User: The target is a TonB C-terminal domain-containing protein from Sphingomonas: MSVILAMAFAGQDAGASAEPRPTPITPLRWLSDDDYPTKAFAQHANGTTGFLLRVDATGKVTDCRVAETSGFIELDQTTCGVLLARSKFQPARDAGGVAIVSIYKGSFTWKFPGDSDKRIKEMRPEPLGIELNLKKIPTGYARPALLRVHFTAEGKPDSCRAEVSSGSIPLDKVACDQAMAQAVRPDPRPDGLRPDTRMVLVSVDVPKAP

The starting design is a 70-residue minibinder: SGEKFSKKQKEIVVIIIRLGEAYLKLARERGDKKFEELVLSYMRRLADIPPKNVEKFFKDFVKDMKKAAQ

Predicted structure:
């Protein structure tokens, strides 16, 4: 039996100017029990990875980003690895019926038979928020930087990845520097497992004009 | 490790985890710290177990849990 529940389709459109969305093809066939990482399985690590896929006009996935960590970097990495290797979509189409590049938002739950999806989601590590007080908005800034920070077994940050860029490469770098300095490894979950990764959202706060 | 568990070995790992949860609850209900640490020690060791050792690990686990529970 599959140890992974179906991908969740994030329907965010309220019927207005929503961007066209690609359609997954046979998503239940993308994963098998053999995809569960051995160490994660042996320690009963479970979790839901929220992801963003870039789907090209032929329906192929060309990029995968983690929007919400499962709490375990090995599960997040496996989610994106499988999606890059095996996922297939009907491409999104514009108003004229032309296939276009698009973003697909979804999630993937790694679990044992009998585990509760609700309880797993409740145990997701709390994200951290950082506000940068700057005199002016950086050139190219379009959104807060969404980062994923990994921690060593000793609890020290050892990597930071801008999963969703702010639009400003220099800001993304500053954001990761700040996240690496401030991020604290999450406490153990109620089941005793300790997440090794955490999301950090870094936004810009600009003083009001006098 | 890099080796994958077989289907049978995966079933054994699940059994160990579920029994470990039950024995951990029992140890805590009794306030038996030695028993509790034994269970936790097995769970930590399971996380890094080479697949080829799973069957022996299970046998040892069951033996030690029965002894500690009684």
């Amino acid at each position: 039996m599959s140890v992974i529940l179906a991908m969740a389709f994030a329907g965010q459109d309220a019927g207005a100017s929503a961007e066209p969305r690609p359609t997954p093809i046979t998503p239940l066939r993308w994963l098998s029990d053999d995809d569960y990482p051995t160490k994660a399985f042996a320690q009963h690590a479970n979790g839901t990875t929220g992801f963003l896929l870039r789907v090209d006009a032929t329906g192929k996935v060309t990029d995968c980003r983690v929007a919400e960590t499962s709490g375990f970097i090995e599960l997040d990495q496996t989610t994106c690895g499988v999606l890059l290797a095996r996922s297939k979509f009907q491409p999104a189409r514009d108003a004229g019926g032309v296939a276009i590049v698009s973003i697909y938002k979804g999630s993937f739950t790694w679990k044992f038979p009998g585990d509760s999806d609700k309880r797993i989601k409740e145990m997701r590590p709390e994200p951290l928020g950082i506000e940068l007080n700057l005199k002016k908005i950086p050139t190219g800034y379009a959104r807060p930087a969404l980062l994923r920070v990994h921690f060593t077994a000793e609890g020290k940050p050892d990597s930071c990845r801008a999963e969703v860029s702010s639009g400003s490469i220099p800001l993304d770098k500053v954001a990761c520097d700040q996240a690496m300095a401030q991020a604290v490894r999450p406490d153990p979950r109620p089941d005793g497992l300790r997440p090794d990764t955490r999301m950090v959202l870094v936004s810009v706060d600009v003083p009001k004009a006098p | 490790s890099g080796e994958k568990f077989s289907k049978k070995q995966k079933e054994i790992v699940v059994i160990i985890i579920r029994l470990g949860e039950a024995y951990l609850k029992l140890a805590r209900e009794r306030g038996d710290k030695k028993f509790e640490e034994l269970v936790l020690s097995y769970m930590r060791r399971l996380a890094d177990i080479p697949p080829k050792n799973v069957e022996k690990f299970f046998k040892d686990f069951v033996k030690d849990m029965k002894k500690a529970a009684q």

Where do they meet?

Expert: Mainly along the target's helical stretch from Asp33 to Gln43, the adjoining His44, and a loop from Phe112 to Asp115. The binder's opening loop and first helix cover target Phe41 and Phe112, while its second helix meets target Lys39 and Gln43. All structures and binding effects here are computed, and none has been tested experimentally.

User: What does Ala47Met do to the binder?

Expert: It is predicted to diminish binding. Ala47, in the second helix, rests against target Gln43. Methionine may be too long there, but the variant cannot be placed reliably, so its contacts are unknown.

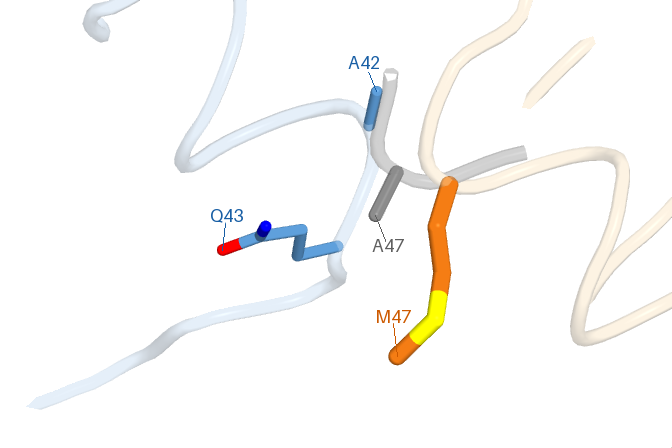
Ala47Met near target Ala42 and Gln43, with the old side chain gray, the new one orange and target residues blue. The close-ups each come from a single predicted structure, whose polar contacts are dashed; the text follows the consensus of the predictions, so the two can differ.

User: And Val13Asp?

Expert: The calculation disfavors it. Val13, in the first helix, lies against target Phe41. No dependable arrangement emerges with aspartate, plausibly because burying a charge against an aromatic ring is costly.

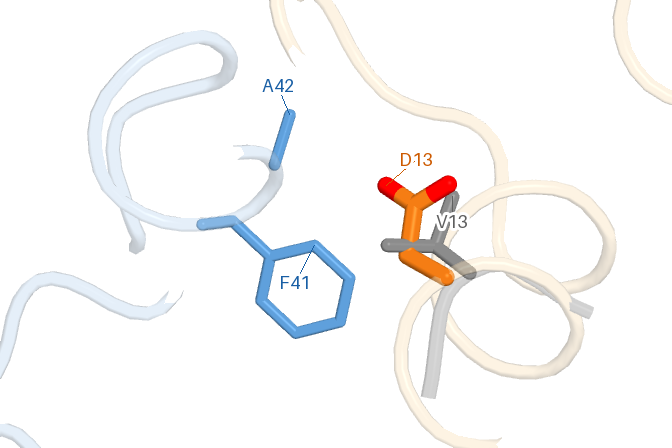
Val13Asp overlaid on the earlier pose, beside target Phe41 and Ala42.

User: What about Lys4Glu, Phe5Leu and Leu46Trp together?

Expert: The modelled interaction gets weaker. Lys4 normally hydrogen-bonds to the backbone of target Asp34, Phe5 covers target Thr38, Phe41 and Ala42, and Leu46 grazes that alanine. The variant's placement is uncertain, and no single mutation can be blamed.

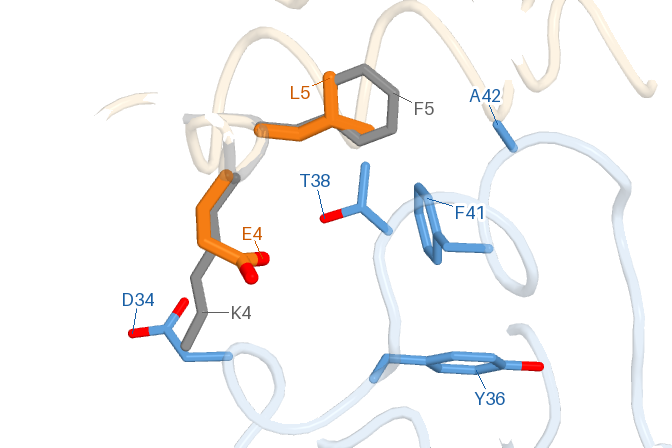
Phe5Leu and Lys4Glu overlaid on the earlier pose, near target Asp34, Thr38 and Phe41.

User: How do Val13Ala, Arg18Gln and Ala47Glu fare?

Expert: Predicted affinity decreases, with no clear binding geometry. Arg18, in the first helix, forms a salt bridge with target Asp115 and a hydrogen bond to the backbone of target Pro113. Glutamine lacks its charge, alanine offers target Phe41 less surface, and glutamate brings a charge near target Gln43. Any could contribute.

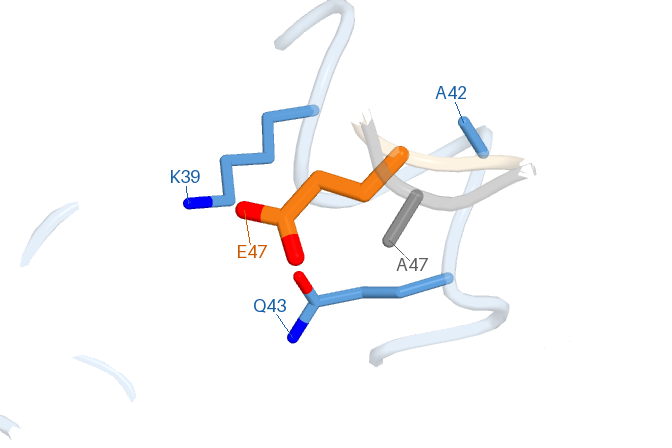
Ala47Glu overlaid on the earlier pose, near target Lys39, Ala42 and Gln43.

User: And Val13Ile, Asn53Asp and Phe58Tyr?

Expert: This set is predicted to be harmful. Isoleucine adds bulk where Val13 meets target Phe41, while the other two positions, in the third helix, have no consistent target contact. The variant docks ambiguously, and the contacts don't reveal why.

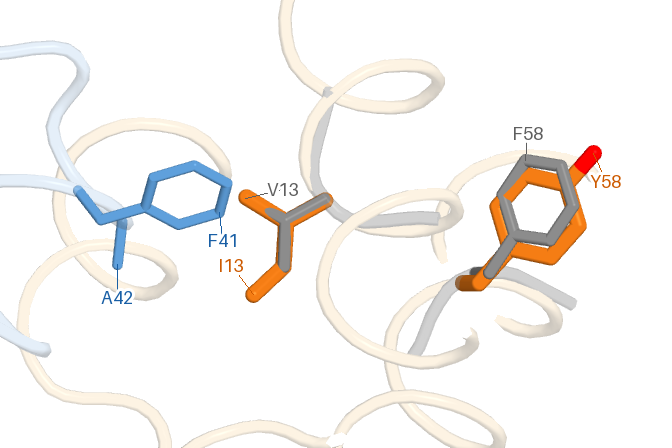
Val13Ile and Phe58Tyr, with target Phe41 and Ala42.

User: What happens with Lys10Met, Val14Ser and Leu46Met?

Expert: They are disfavored by the calculation, which finds no reliable fit. In the first helix, Lys10 pairs with target Asp34 and leans on target Phe41, while Val14 meets target Phe112. Losing a charge and a nonpolar contact could explain this, though position 46 may also matter.

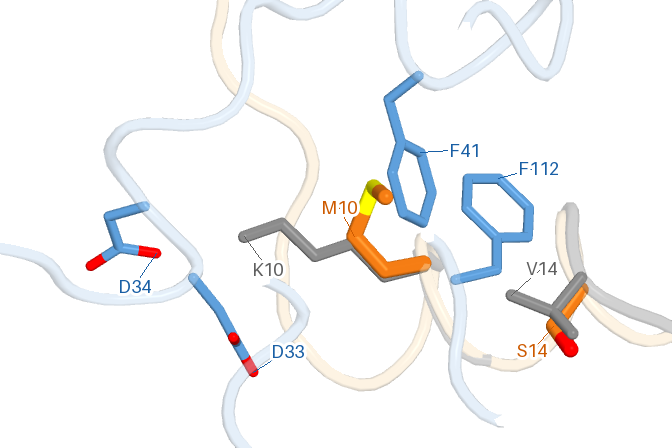
Lys10Met and Val14Ser overlaid on the earlier pose, near target Asp34, Phe41 and Phe112.

User: What about Glu3His, Arg18Asn and Ala47Thr?

Expert: They are predicted to diminish binding, and the new contacts are unclear. Glu3 only brushes target Thr38. Threonine adds a hydroxyl near target Gln43, and asparagine cannot replace the salt bridge to target Asp115, a possible cause.

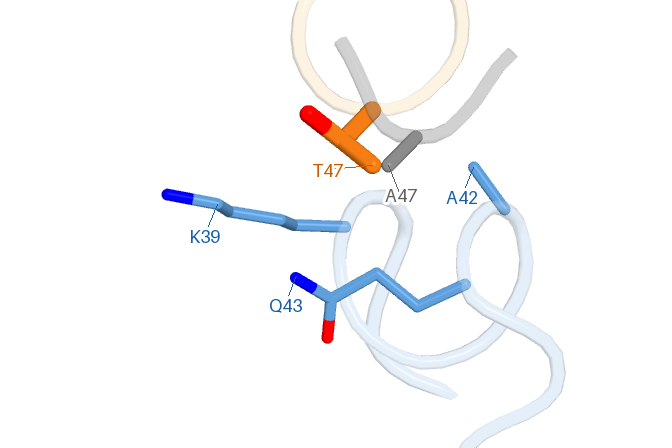
Ala47Thr beside target Lys39, Ala42 and Gln43.

User: And Glu3Pro, Lys10Arg and Ala47Val?

Expert: Predicted affinity increases. Arg10 keeps lysine's contacts with target Asp34 and Phe41 and adds target Asp33. Val47 reaches target Lys39 as well as Gln43, and the unchanged Val14 gains target Phe41. Pro3 still just skims target Thr38. Broader packing may explain the gain, though no mutation is isolated. This variant replaces the starting design as the parent sequence, the base for further mutations.

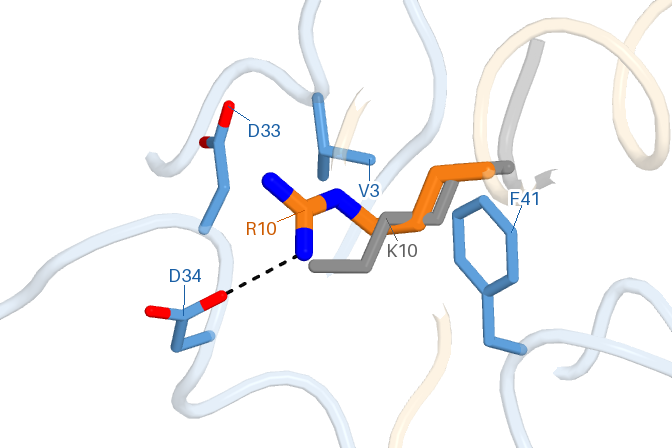
Lys10Arg with target Val3, Asp33, Asp34 and Phe41.

User: How about Lys4Met, Phe5Met and Val14Tyr?

Expert: The modelled interaction gets much weaker, with no trustworthy placement. The methionines remove Lys4's hydrogen-bonding amine and Phe5's ring. Val14 sits among target Met1, Phe41 and Phe112, where tyrosine may be too large.

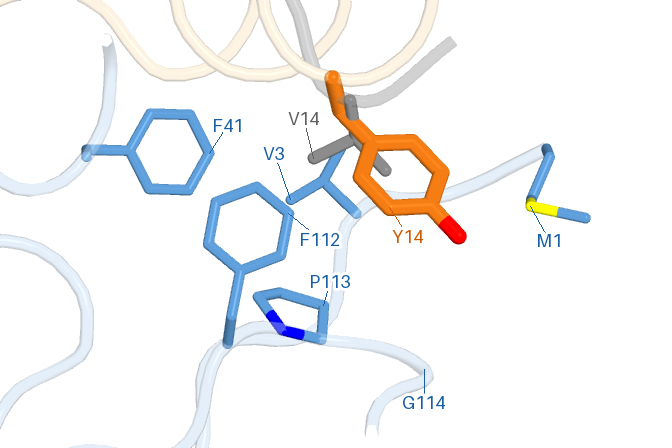
Val14Tyr near target Met1, Phe41 and Phe112.

User: What does Phe5Tyr do alone?

Expert: It is predicted to boost binding greatly, and joins the parent sequence. Tyr5 stays against target Thr38 and Phe41 but loses target Ala42. The added hydroxyl shows no hydrogen bond to the target, so the contacts don't explain this large gain.

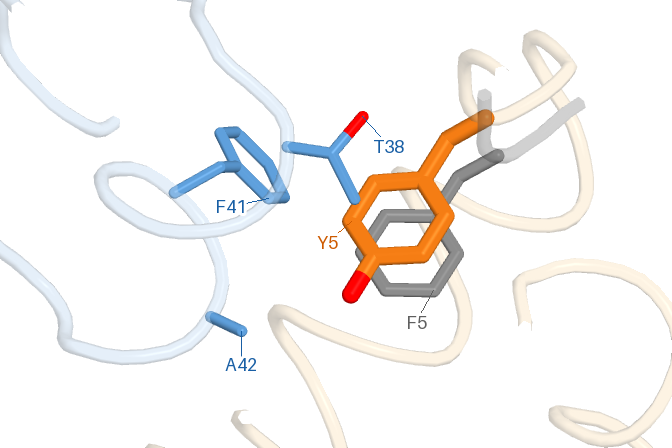
Phe5Tyr beside target Thr38, Phe41 and Ala42.

User: And Tyr5Phe, Val13Ala and Arg18Asn?

Expert: Predicted affinity decreases sharply, and the binder's position becomes uncertain. This undoes the favored tyrosine, trims a side chain touching target Phe41 and removes the charge facing target Asp115. Their shares cannot be separated.

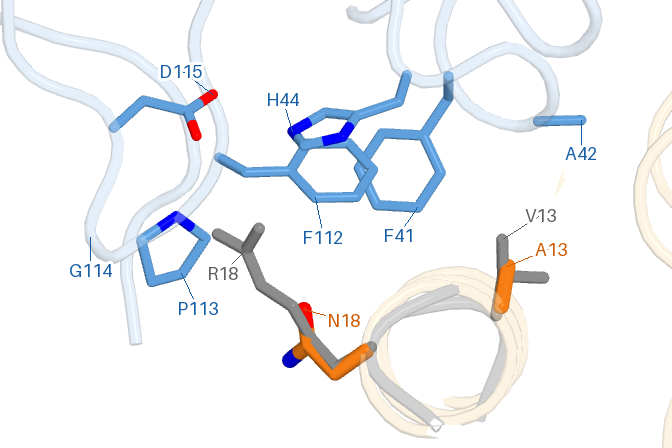
Arg18Asn and Val13Ala overlaid on the earlier pose, near target Phe41, Pro113 and Asp115.

User: What about Tyr5Phe, Arg10Lys and Val47Ala?

Expert: These reversions are strongly disfavored by the calculation. Phe5 regains target Ala42, and Lys10 keeps the salt bridge while hydrogen-bonding to the backbone of target Asp33. However, Ala47 loses valine's contacts with target Lys39 and Ala42, and binder Ile17 also leaves that alanine. Reduced packing and the missing tyrosine are plausible causes.

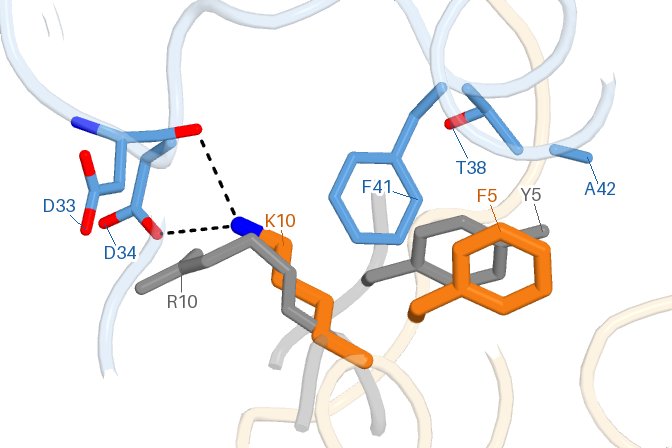
Arg10Lys and Tyr5Phe near target Asp33, Asp34, Thr38 and Phe41.

User: How do Pro3Met, Ile17Val and Gly20Ala fare?

Expert: Together they are predicted to be helpful, and all enter the parent sequence. Met3 retains the backbone hydrogen bond to target Thr38 that Pro3 makes by this stage. Val17 keeps target His44 and Phe112 but gives up Ala42. Position 20 has no lasting target contact either way. Alanine may stabilize the first helix, but the contacts don't explain the gain.

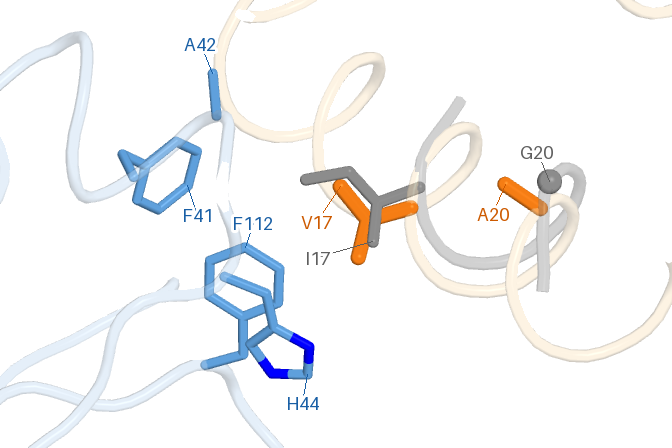
Ile17Val and Gly20Ala, with target Ala42, His44 and Phe112.

User: And Arg18Tyr?

Expert: It is predicted to be very harmful, leaving no convincing binding arrangement. A neutral ring probably cannot replace arginine's bonds to target Asp115 and the Pro113 backbone.

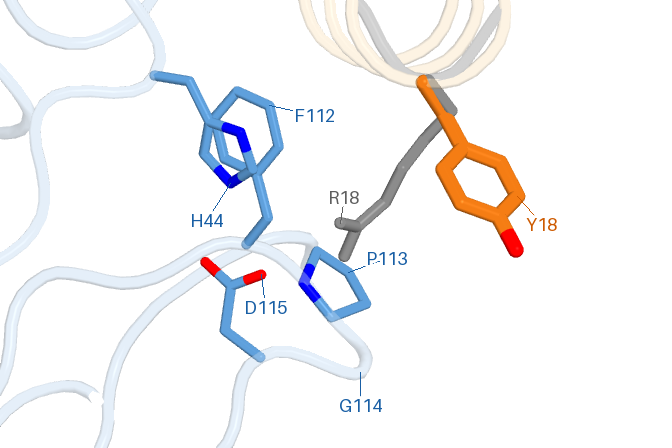
Arg18Tyr overlaid on the earlier pose, near target Pro113 and Asp115.

User: What about Arg18Lys?

Expert: The modelled interaction gets far weaker. The binder shifts, Lys18 loses both of arginine's partners and merely grazes target Asp205, and binder Glu21 loses its hydrogen bond to target His44. Charge alone seems insufficient, perhaps because arginine's longer reach and branched tip can engage two partners at once.

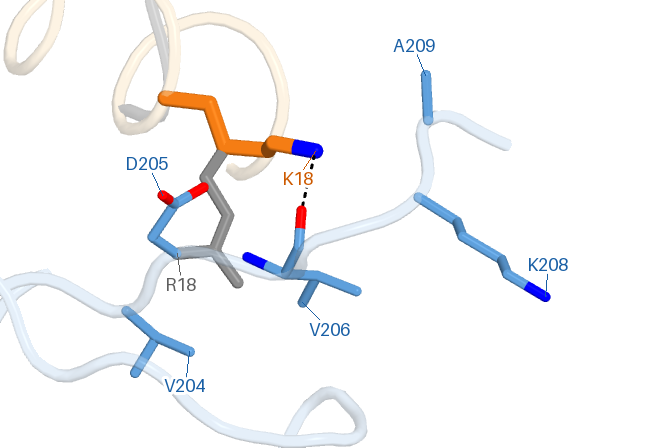
Arg18Lys with the old binder overlaid on the new pose, near target Val204, Asp205 and Val206.

User: And Lys4Arg?

Expert: Predicted affinity decreases steeply. Arg4 still hydrogen-bonds to the backbone of target Asp34, but the binder moves and its Val47 loses target Ala42. The bulkier tip may force this shift, though the contacts hardly account for so large an effect.

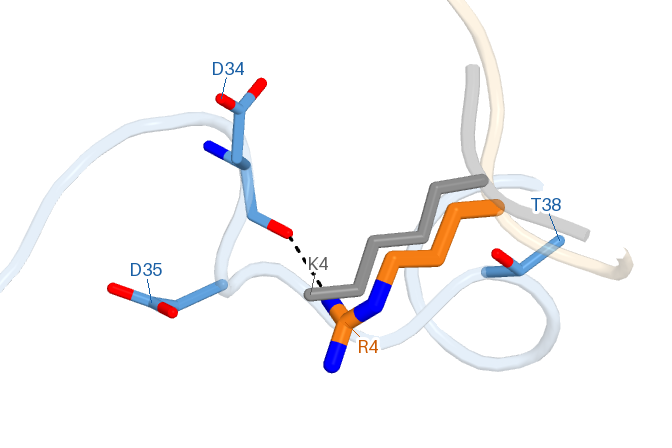
Lys4Arg beside target Asp34, Asp35 and Thr38.

User: Which design comes out best overall?

Expert: The last parent sequence, with Glu3Met, Phe5Tyr, Lys10Arg, Ile17Val, Gly20Ala and Ala47Val relative to the start: SGMKYSKKQREIVVIIVRLAEAYLKLARERGDKKFEELVLSYMRRLVDIPPKNVEKFFKDFVKDMKKAAQ

The calculation strongly favors it over the starting design and places its interface confidently.

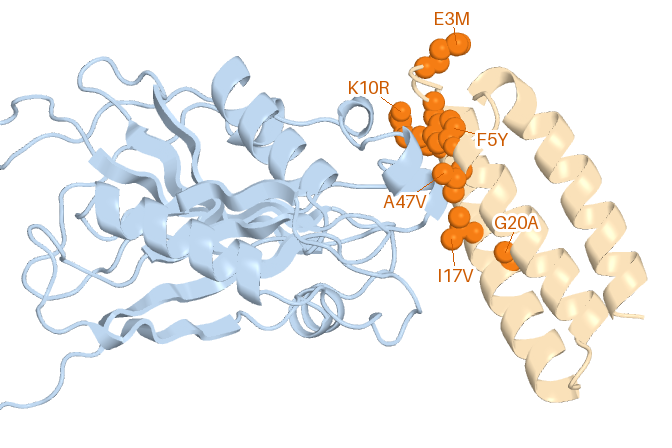
The final complex, with the target pale blue, the binder pale orange and side chains that differ from the start as orange spheres.

User: What does this target want from a binder?

Expert: The predictions favor a compact nonpolar center ringed by polar partners. Binder valines 13, 14 and 17 cover target Phe41 and Phe112, while Leu46 and Val47 meet the helix around target Ala42. Single mutations give the clearest support for tyrosine over phenylalanine at binder position 5, arginine at 18 facing target Pro113 and Asp115, and lysine at 4 facing the target Asp34 backbone.

Binder Arg10, Glu21 and Asp48 pair with target Asp34, His44 and Lys39, respectively. Glu21 and Asp48 are never varied, and Met3, Arg10, Val17, Ala20 and Val47 are favored only in combinations.

The predictions argue against aspartate at binder position 13, methionine at 47 and replacing Arg18. Even swaps that preserve charge, arginine at 4 or lysine at 18, are expected to weaken binding greatly.